Designing a minibinder for a winged helix-turn-helix protein

The target is a winged helix-turn-helix domain-containing protein from Bacillaceae.

Target sequence: MSNEYVLKKSSSIPLYKQIYENIKHKIMNGEWTVGTTLPTQRELARMFKVNRSTIVYALGELTGDGLIEATIGKGTVVVTNTCGYFLPLYNLIGMVM

Starting binder sequence: SLAELLRRAGPRTARFALAFIQQTIQEVKEDQEEGENAGEDERETIEAAIQVFLAFLRRKLAQ

The predicted pose of the binder on its target:
């Protein structure tokens, strides 16, 4: 089944950004929960049918947003599902003080 | 310099960025048994990881 991994290659939107939005949506919807290990970069490249470098750029954007974190020897893990929409309680307390 | 960027970004930020590069290198090495040893694909993948690393550092320093 490949319905959630189909990219629009004729679109003006870069493929890495389409992949970024796809994975971000899966995290936000709870399909990939906090603590879930993502497929490998090779597996993602096969699933989306793109070069691995395209996956690296997409994962880089997700890492920059704080949604995932690479752990050496353990792969890439979902670390939050709140892309800045909710402040963690400790950050909120710090802002008030 | 790279050393100055790492120093200014802080140790937590540097560890996140370096872990991404190290994980990417590990996965490329694991793929070498696939017969996909064109070299160019591996180089592009590692270069992409380096660019992501640098972009992450610059993003943190802009804050």
């Amino acid at each position: 089944m490949s319905n959630e991994y189909v990219l629009k290659k004729s679109s003006s939107i870069p493929l890495y950004k389409q992949i970024y939005e796809n994975i971000k949506h899966k995290i936000m919807n709870g399909e990939w929960t906090v603590g879930t290990t993502l497929p490998t970069q090779r597996e993602l490249a096969r699933m989306f049918k793109v070069n691995r470098s395209t996956i690296v750029y997409a994962l880089g954007e997700l890492t920059g947003d704080g949604l995932i974190e690479a752990t050496i020897g353990k792969g890439t893990v979902v670390v939050t599902n709140t892309c800045g929409y909710f402040l963690p309680l400790y950050n909120l307390i710090g802002m008030v003080m | 310099s790279l050393a100055e960027l790492l120093r200014r970004a802080g140790p937590r930020t540097a560890r996140f960025a370096l872990a991404f590069i190290q994980q990417t290198i590990q996965e490329v090495k694991e793929d070498q048994e696939e017969g996909e040893n064109a070299g160019e694909d591996e180089r592009e993948t590692i270069e992409a990881a380096i660019q992501v690393f640098l972009a992450f550092l610059r993003r943190k320093l802009a804050q």

All structures and binding outcomes here are computed predictions, not laboratory measurements.

The first variant combines A19S and R59Y, and is predicted to bind about as well as the starting sequence. In the binder's second helix, serine rests against the target's A70 just as alanine does. In the third helix, tyrosine gives up the arginine's contact with target G64 and its salt bridge to D65, and finds no stable partner. That bridge therefore seems dispensable. The starting design remains the parent sequence, on which the next variant is built.

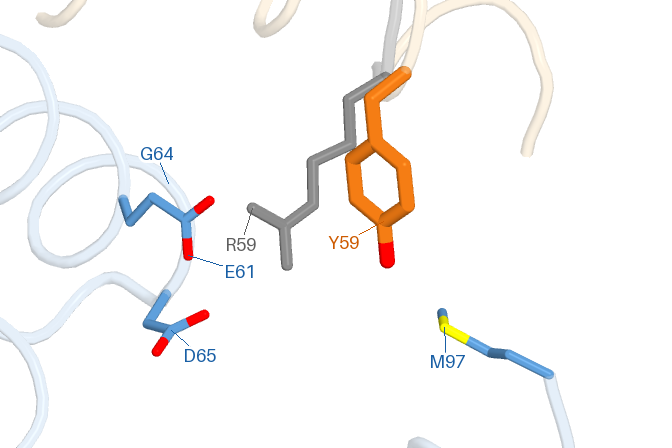
R59Y near target E61, G64, D65 and M97, with the old side chain in gray, the new one in orange and target residues in blue. The close-ups each come from a single predicted structure, whose polar contacts are dashed; the discussion ignores those that don't recur across predictions.

Q26H, in the second helix, leaves predicted binding essentially unchanged. Glutamine only grazes I72 and G73 in a target loop, whereas histidine settles against G73. Elsewhere, binder V52 loses contact with target V56, perhaps offsetting that gain. The mutation is not kept.

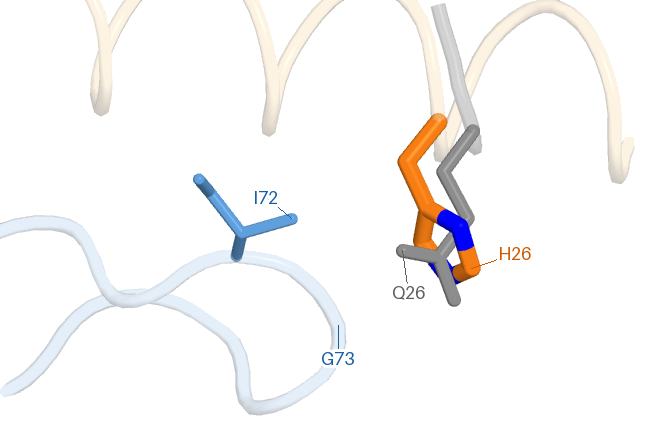
Q26H beside target I72 and G73.

With E27S and V28E, also in the second helix, the binder is predicted to bind worse. The parent's E27 lies against target T40 and Q41 and hydrogen bonds to the Q41 backbone, while its V28 just brushes target R52. Serine is probably too short to make that bond, but the variant cannot be placed reliably on the target, and either mutation could be responsible. Both are dropped.

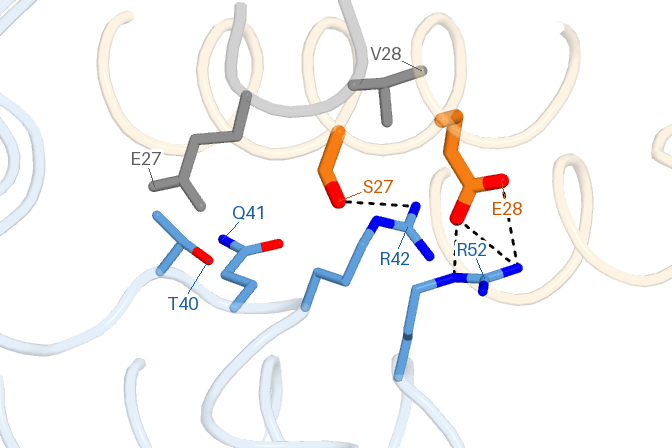
E27S and V28E with target T40, Q41, R42 and R52.

The F16I variant is predicted to bind far better. Both side chains reach from the second helix to E69 on a target strand, and the other contact change is that binder D31 stops packing against target R42. A compact aliphatic group may fit here more comfortably than an aromatic ring, though the contacts do not explain so large a gain. This variant becomes the parent sequence.

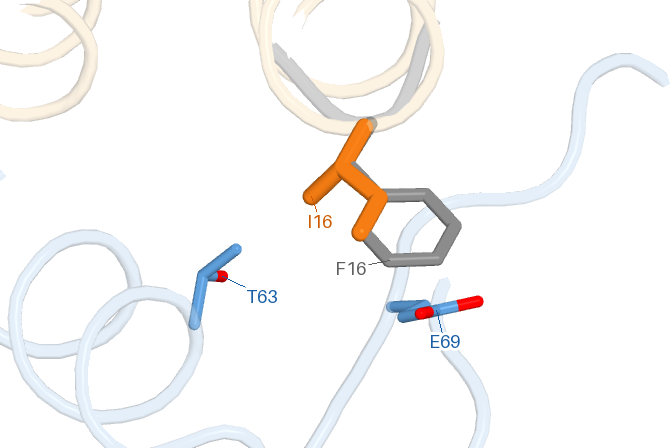
F16I near target T63 and E69, with the old binder laid onto the new pose.

R15S makes no real difference to predicted binding. Serine removes a salt bridge between the second helix and target E69 and makes no lasting contact of its own, while binder D31 regains its packing against target R42. Exposed salt bridges often contribute little because water competes for both charges, which may be the case here. The parent keeps R15.

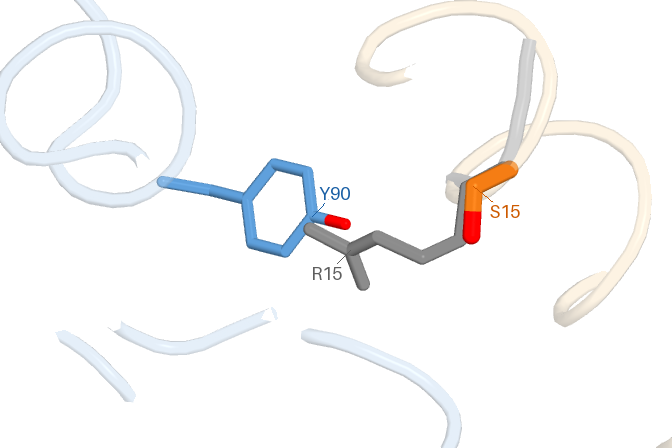
R15S and target Y90, with the old binder laid onto the new pose.

E44Q and R59L together give a variant that is predicted to bind worse. Binder position 44 stays at the fringe, near target S53. At position 59, leucine trades the arginine's faint contacts with target E61 and G64 for packing against L89. Binder Q51 and A55 also pick up target V96 and L92, respectively, while binder V52 loses target V56. Engaging the target's C-terminal stretch may disturb the seating of the third helix. Neither mutation is carried forward.

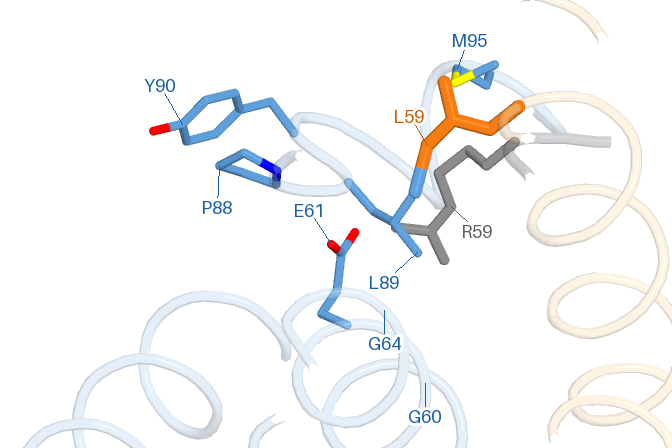
R59L among target residues including E61, G64, P88 and L89.

V52L, in the third helix, is predicted to bind far worse. Valine nestles against V56, Y57 and G60 on a target helix. Leucine keeps the first two but loses G60, and binder A48, a turn away, loses target S53 and V56. Leucine branches farther from the backbone than valine, and that shape may prop the helices apart. The parent keeps valine.

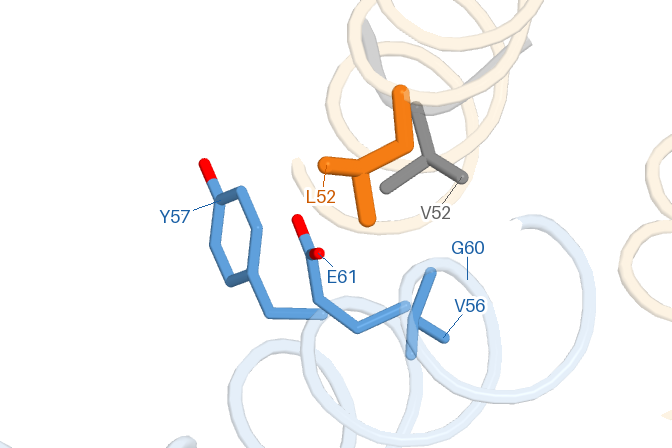
V52L against target V56, Y57, G60 and E61.

The charge reversal E36K, in a binder loop, is predicted to bind much like the parent sequence. Glutamate's salt bridge with target R42 disappears, but lysine still lies against that arginine. The loop may be flexible enough to keep the two positive charges apart. The mutation is set aside.

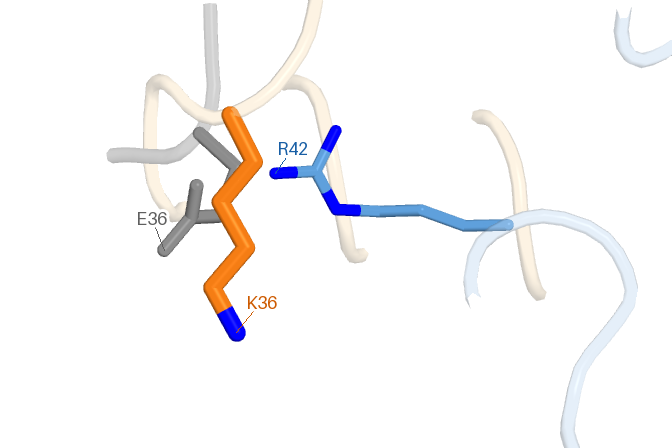
E36K next to target R42.

With V52M, predicted binding holds level. Methionine keeps valine's contacts with target Y57 and G60 and exchanges V56 for E61. Set beside the leucine result, this suggests that shape matters more than size here, since a flexible, unbranched chain can bend along the target helix. Valine stays in the parent.

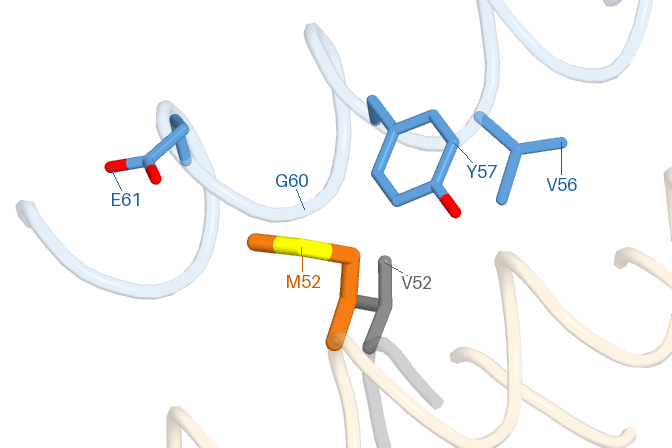
V52M against target V56, Y57, G60 and E61.

The variant carrying E27Q and Q63W is predicted to bind worse. Glutamine at binder position 27 preserves the packing and backbone hydrogen bond with target Q41, but loses T40 and carries no negative charge beside this arginine-rich patch. At the binder's C-terminus, where Q63 has no regular partner, tryptophan only skims target I93. The lost charge is a plausible cause, although the two mutations cannot be separated. Both are discarded.

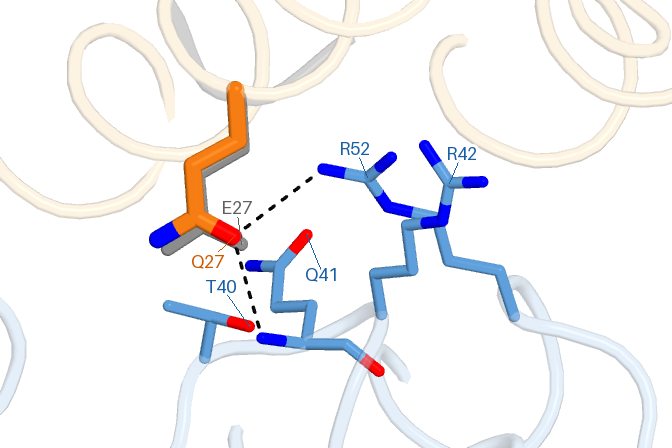
E27Q with target T40, Q41, R42 and R52.

Q51D and F56I, both in the third helix, yield a binder that is predicted to bind far better. Where glutamine hardly reaches target Y57, aspartate packs against it and forms a hydrogen bond, a pairing well suited to a carboxylate and a tyrosine. Isoleucine keeps the phenylalanine's contact with target T63 and releases G64. Elsewhere, binder D31 and R59 gain packing against target R42 and D65, respectively, and binder Q22 loses target I72. The gain could come from the new bond, the smaller hydrophobic side chain or both. The two mutations join F16I in the parent sequence.

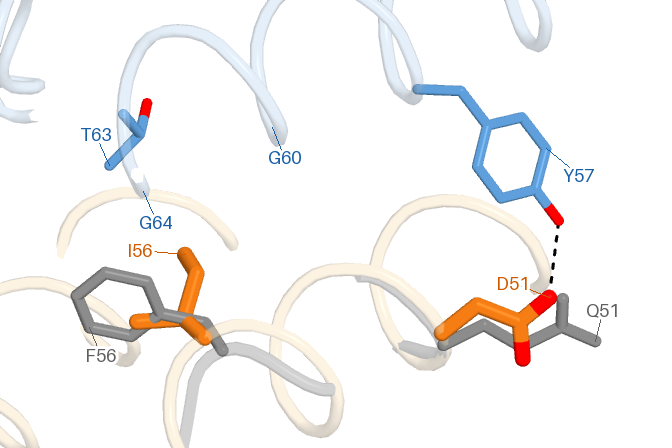
Q51D and F56I with target Y57, G60, T63 and G64.

Pairing D31L with A49Y gives a variant predicted to bind far worse. In the parent, binder D31 forms salt bridges with target R42 and R52, and binder A49 lightly touches target V56. The variant has no dependable modelled position, so its contacts are unknown. Leucine cannot pair with the arginines' charges, and tyrosine may be too bulky for the space around alanine. The parent sequence stays as it is.

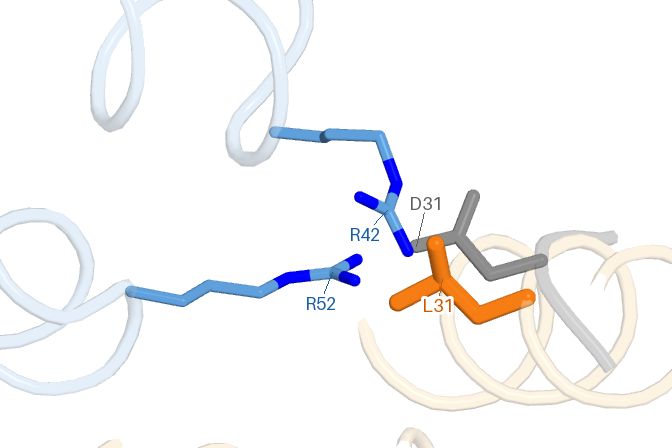
D31L near target R42 and R52, with the variant laid onto the earlier design's pose.

A19G is predicted to bind about the same as its parent. Removing the methyl group reduces the packing against target A70 to a glancing touch. That contact seems to contribute little, in keeping with the earlier variant that has serine here. Alanine is retained.

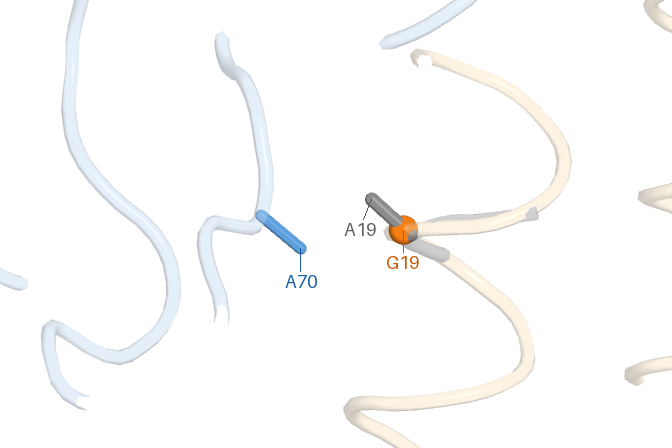
A19G beside target A70.

For F20N, predicted binding is again about unchanged. Phenylalanine extends from the second helix onto target V56, L59 and G60, while the smaller, polar asparagine only brushes target T63 and A70. Binder D31 also loses its packing against target R42. Giving up such a hydrophobic patch would usually be costly, and the contacts do not explain the tolerance. The parent keeps F20.

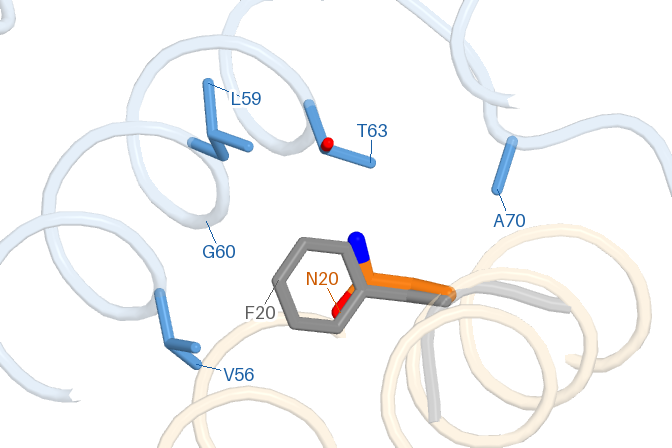
F20N with target V56, L59, G60, T63 and A70.

When A19G and V52M are combined, the binder is predicted to bind worse. The contacts shift as before: glycine mostly lets go of target A70, and methionine swaps target V56 for E61 while keeping Y57 and G60. Each mutation is neutral alone, so two small costs may be adding up. However, the single V52M variant lacks Q51D and F56I, and methionine may simply suit these new neighbors less well. The pair is dropped.

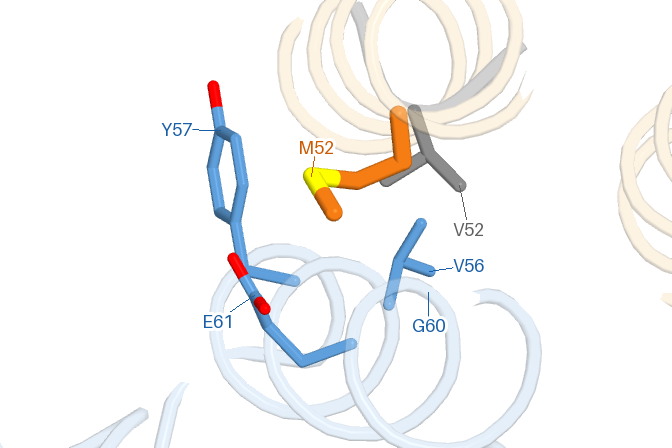
V52M with target V56, Y57, G60 and E61.

The variant with Q26A and N37I is predicted to bind better. Neither glutamine nor alanine at binder position 26 holds a contact with the target. In the binder loop, isoleucine just reaches target R52, where asparagine has no stable partner, and binder Q22 regains its packing against target I72. The benefit may be indirect, with alanine steadying the second helix or isoleucine reshaping the loop. Both mutations enter the parent sequence.

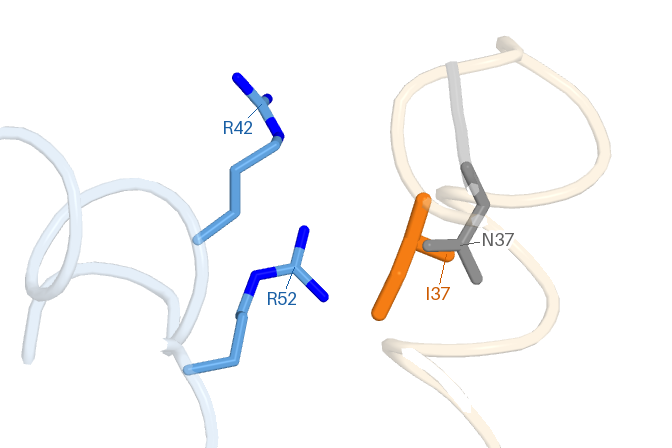
N37I near target R42 and R52.

With Q22M and D31R, both in the second helix, the binder is predicted to bind worse. Methionine lies against target I72 as glutamine does. Arginine, however, loses the aspartate's salt bridges to target R42 and R52 and only grazes R42, while binder E36 also stops packing against R42. Repulsion between positive charges is the likeliest explanation, though D31R is not tested alone. Neither mutation is kept.

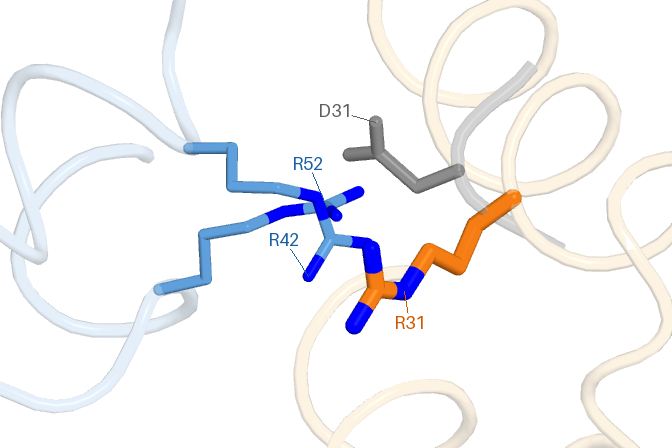
D31R facing target R42 and R52.

The best design overall carries F16I, Q26A, N37I, Q51D and F56I. It is predicted to bind far better than the starting sequence, and its interface is modelled with confidence.

Final binder sequence: SLAELLRRAGPRTARIALAFIQQTIAEVKEDQEEGEIAGEDERETIEAAIDVFLAILRRKLAQ

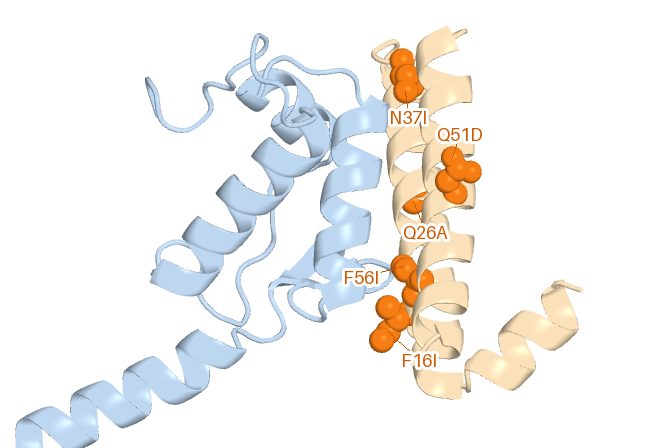
The final complex, with the target in pale blue, the binder in pale orange and side chains that differ from the start as orange spheres.

The predictions favor a binder that meets this target with two helices and compact side chains at several key positions. On the second helix, the clearest preference is for isoleucine over phenylalanine at position 16, against target E69. Farther along, acidic residues appear to suit the target's basic patch, with binder E27 at target T40 and Q41, and binder D31 bridging target R42 and R52. Every variant that replaces either acid is predicted to bind worse, although each also carries a second mutation. Binder Q22, Q23 and T24 complete this face, contacting target I72, G75 and Q41, respectively.

On the third helix, the predictions favor valine at position 52, which sits with binder A48 against target V56 and Y57. They also favor, as a pair, aspartate at 51 to hydrogen bond with target Y57 and isoleucine at 56 against target T63. Binder A26 and I37 help together despite little direct contact, while positions 15, 19, 20 and 36 tolerate the single mutations tried. The changes the predictions argue against are leucine at 52, methionine there combined with glycine at 19, and, most likely, any loss or reversal of the negative charges at 27 and 31.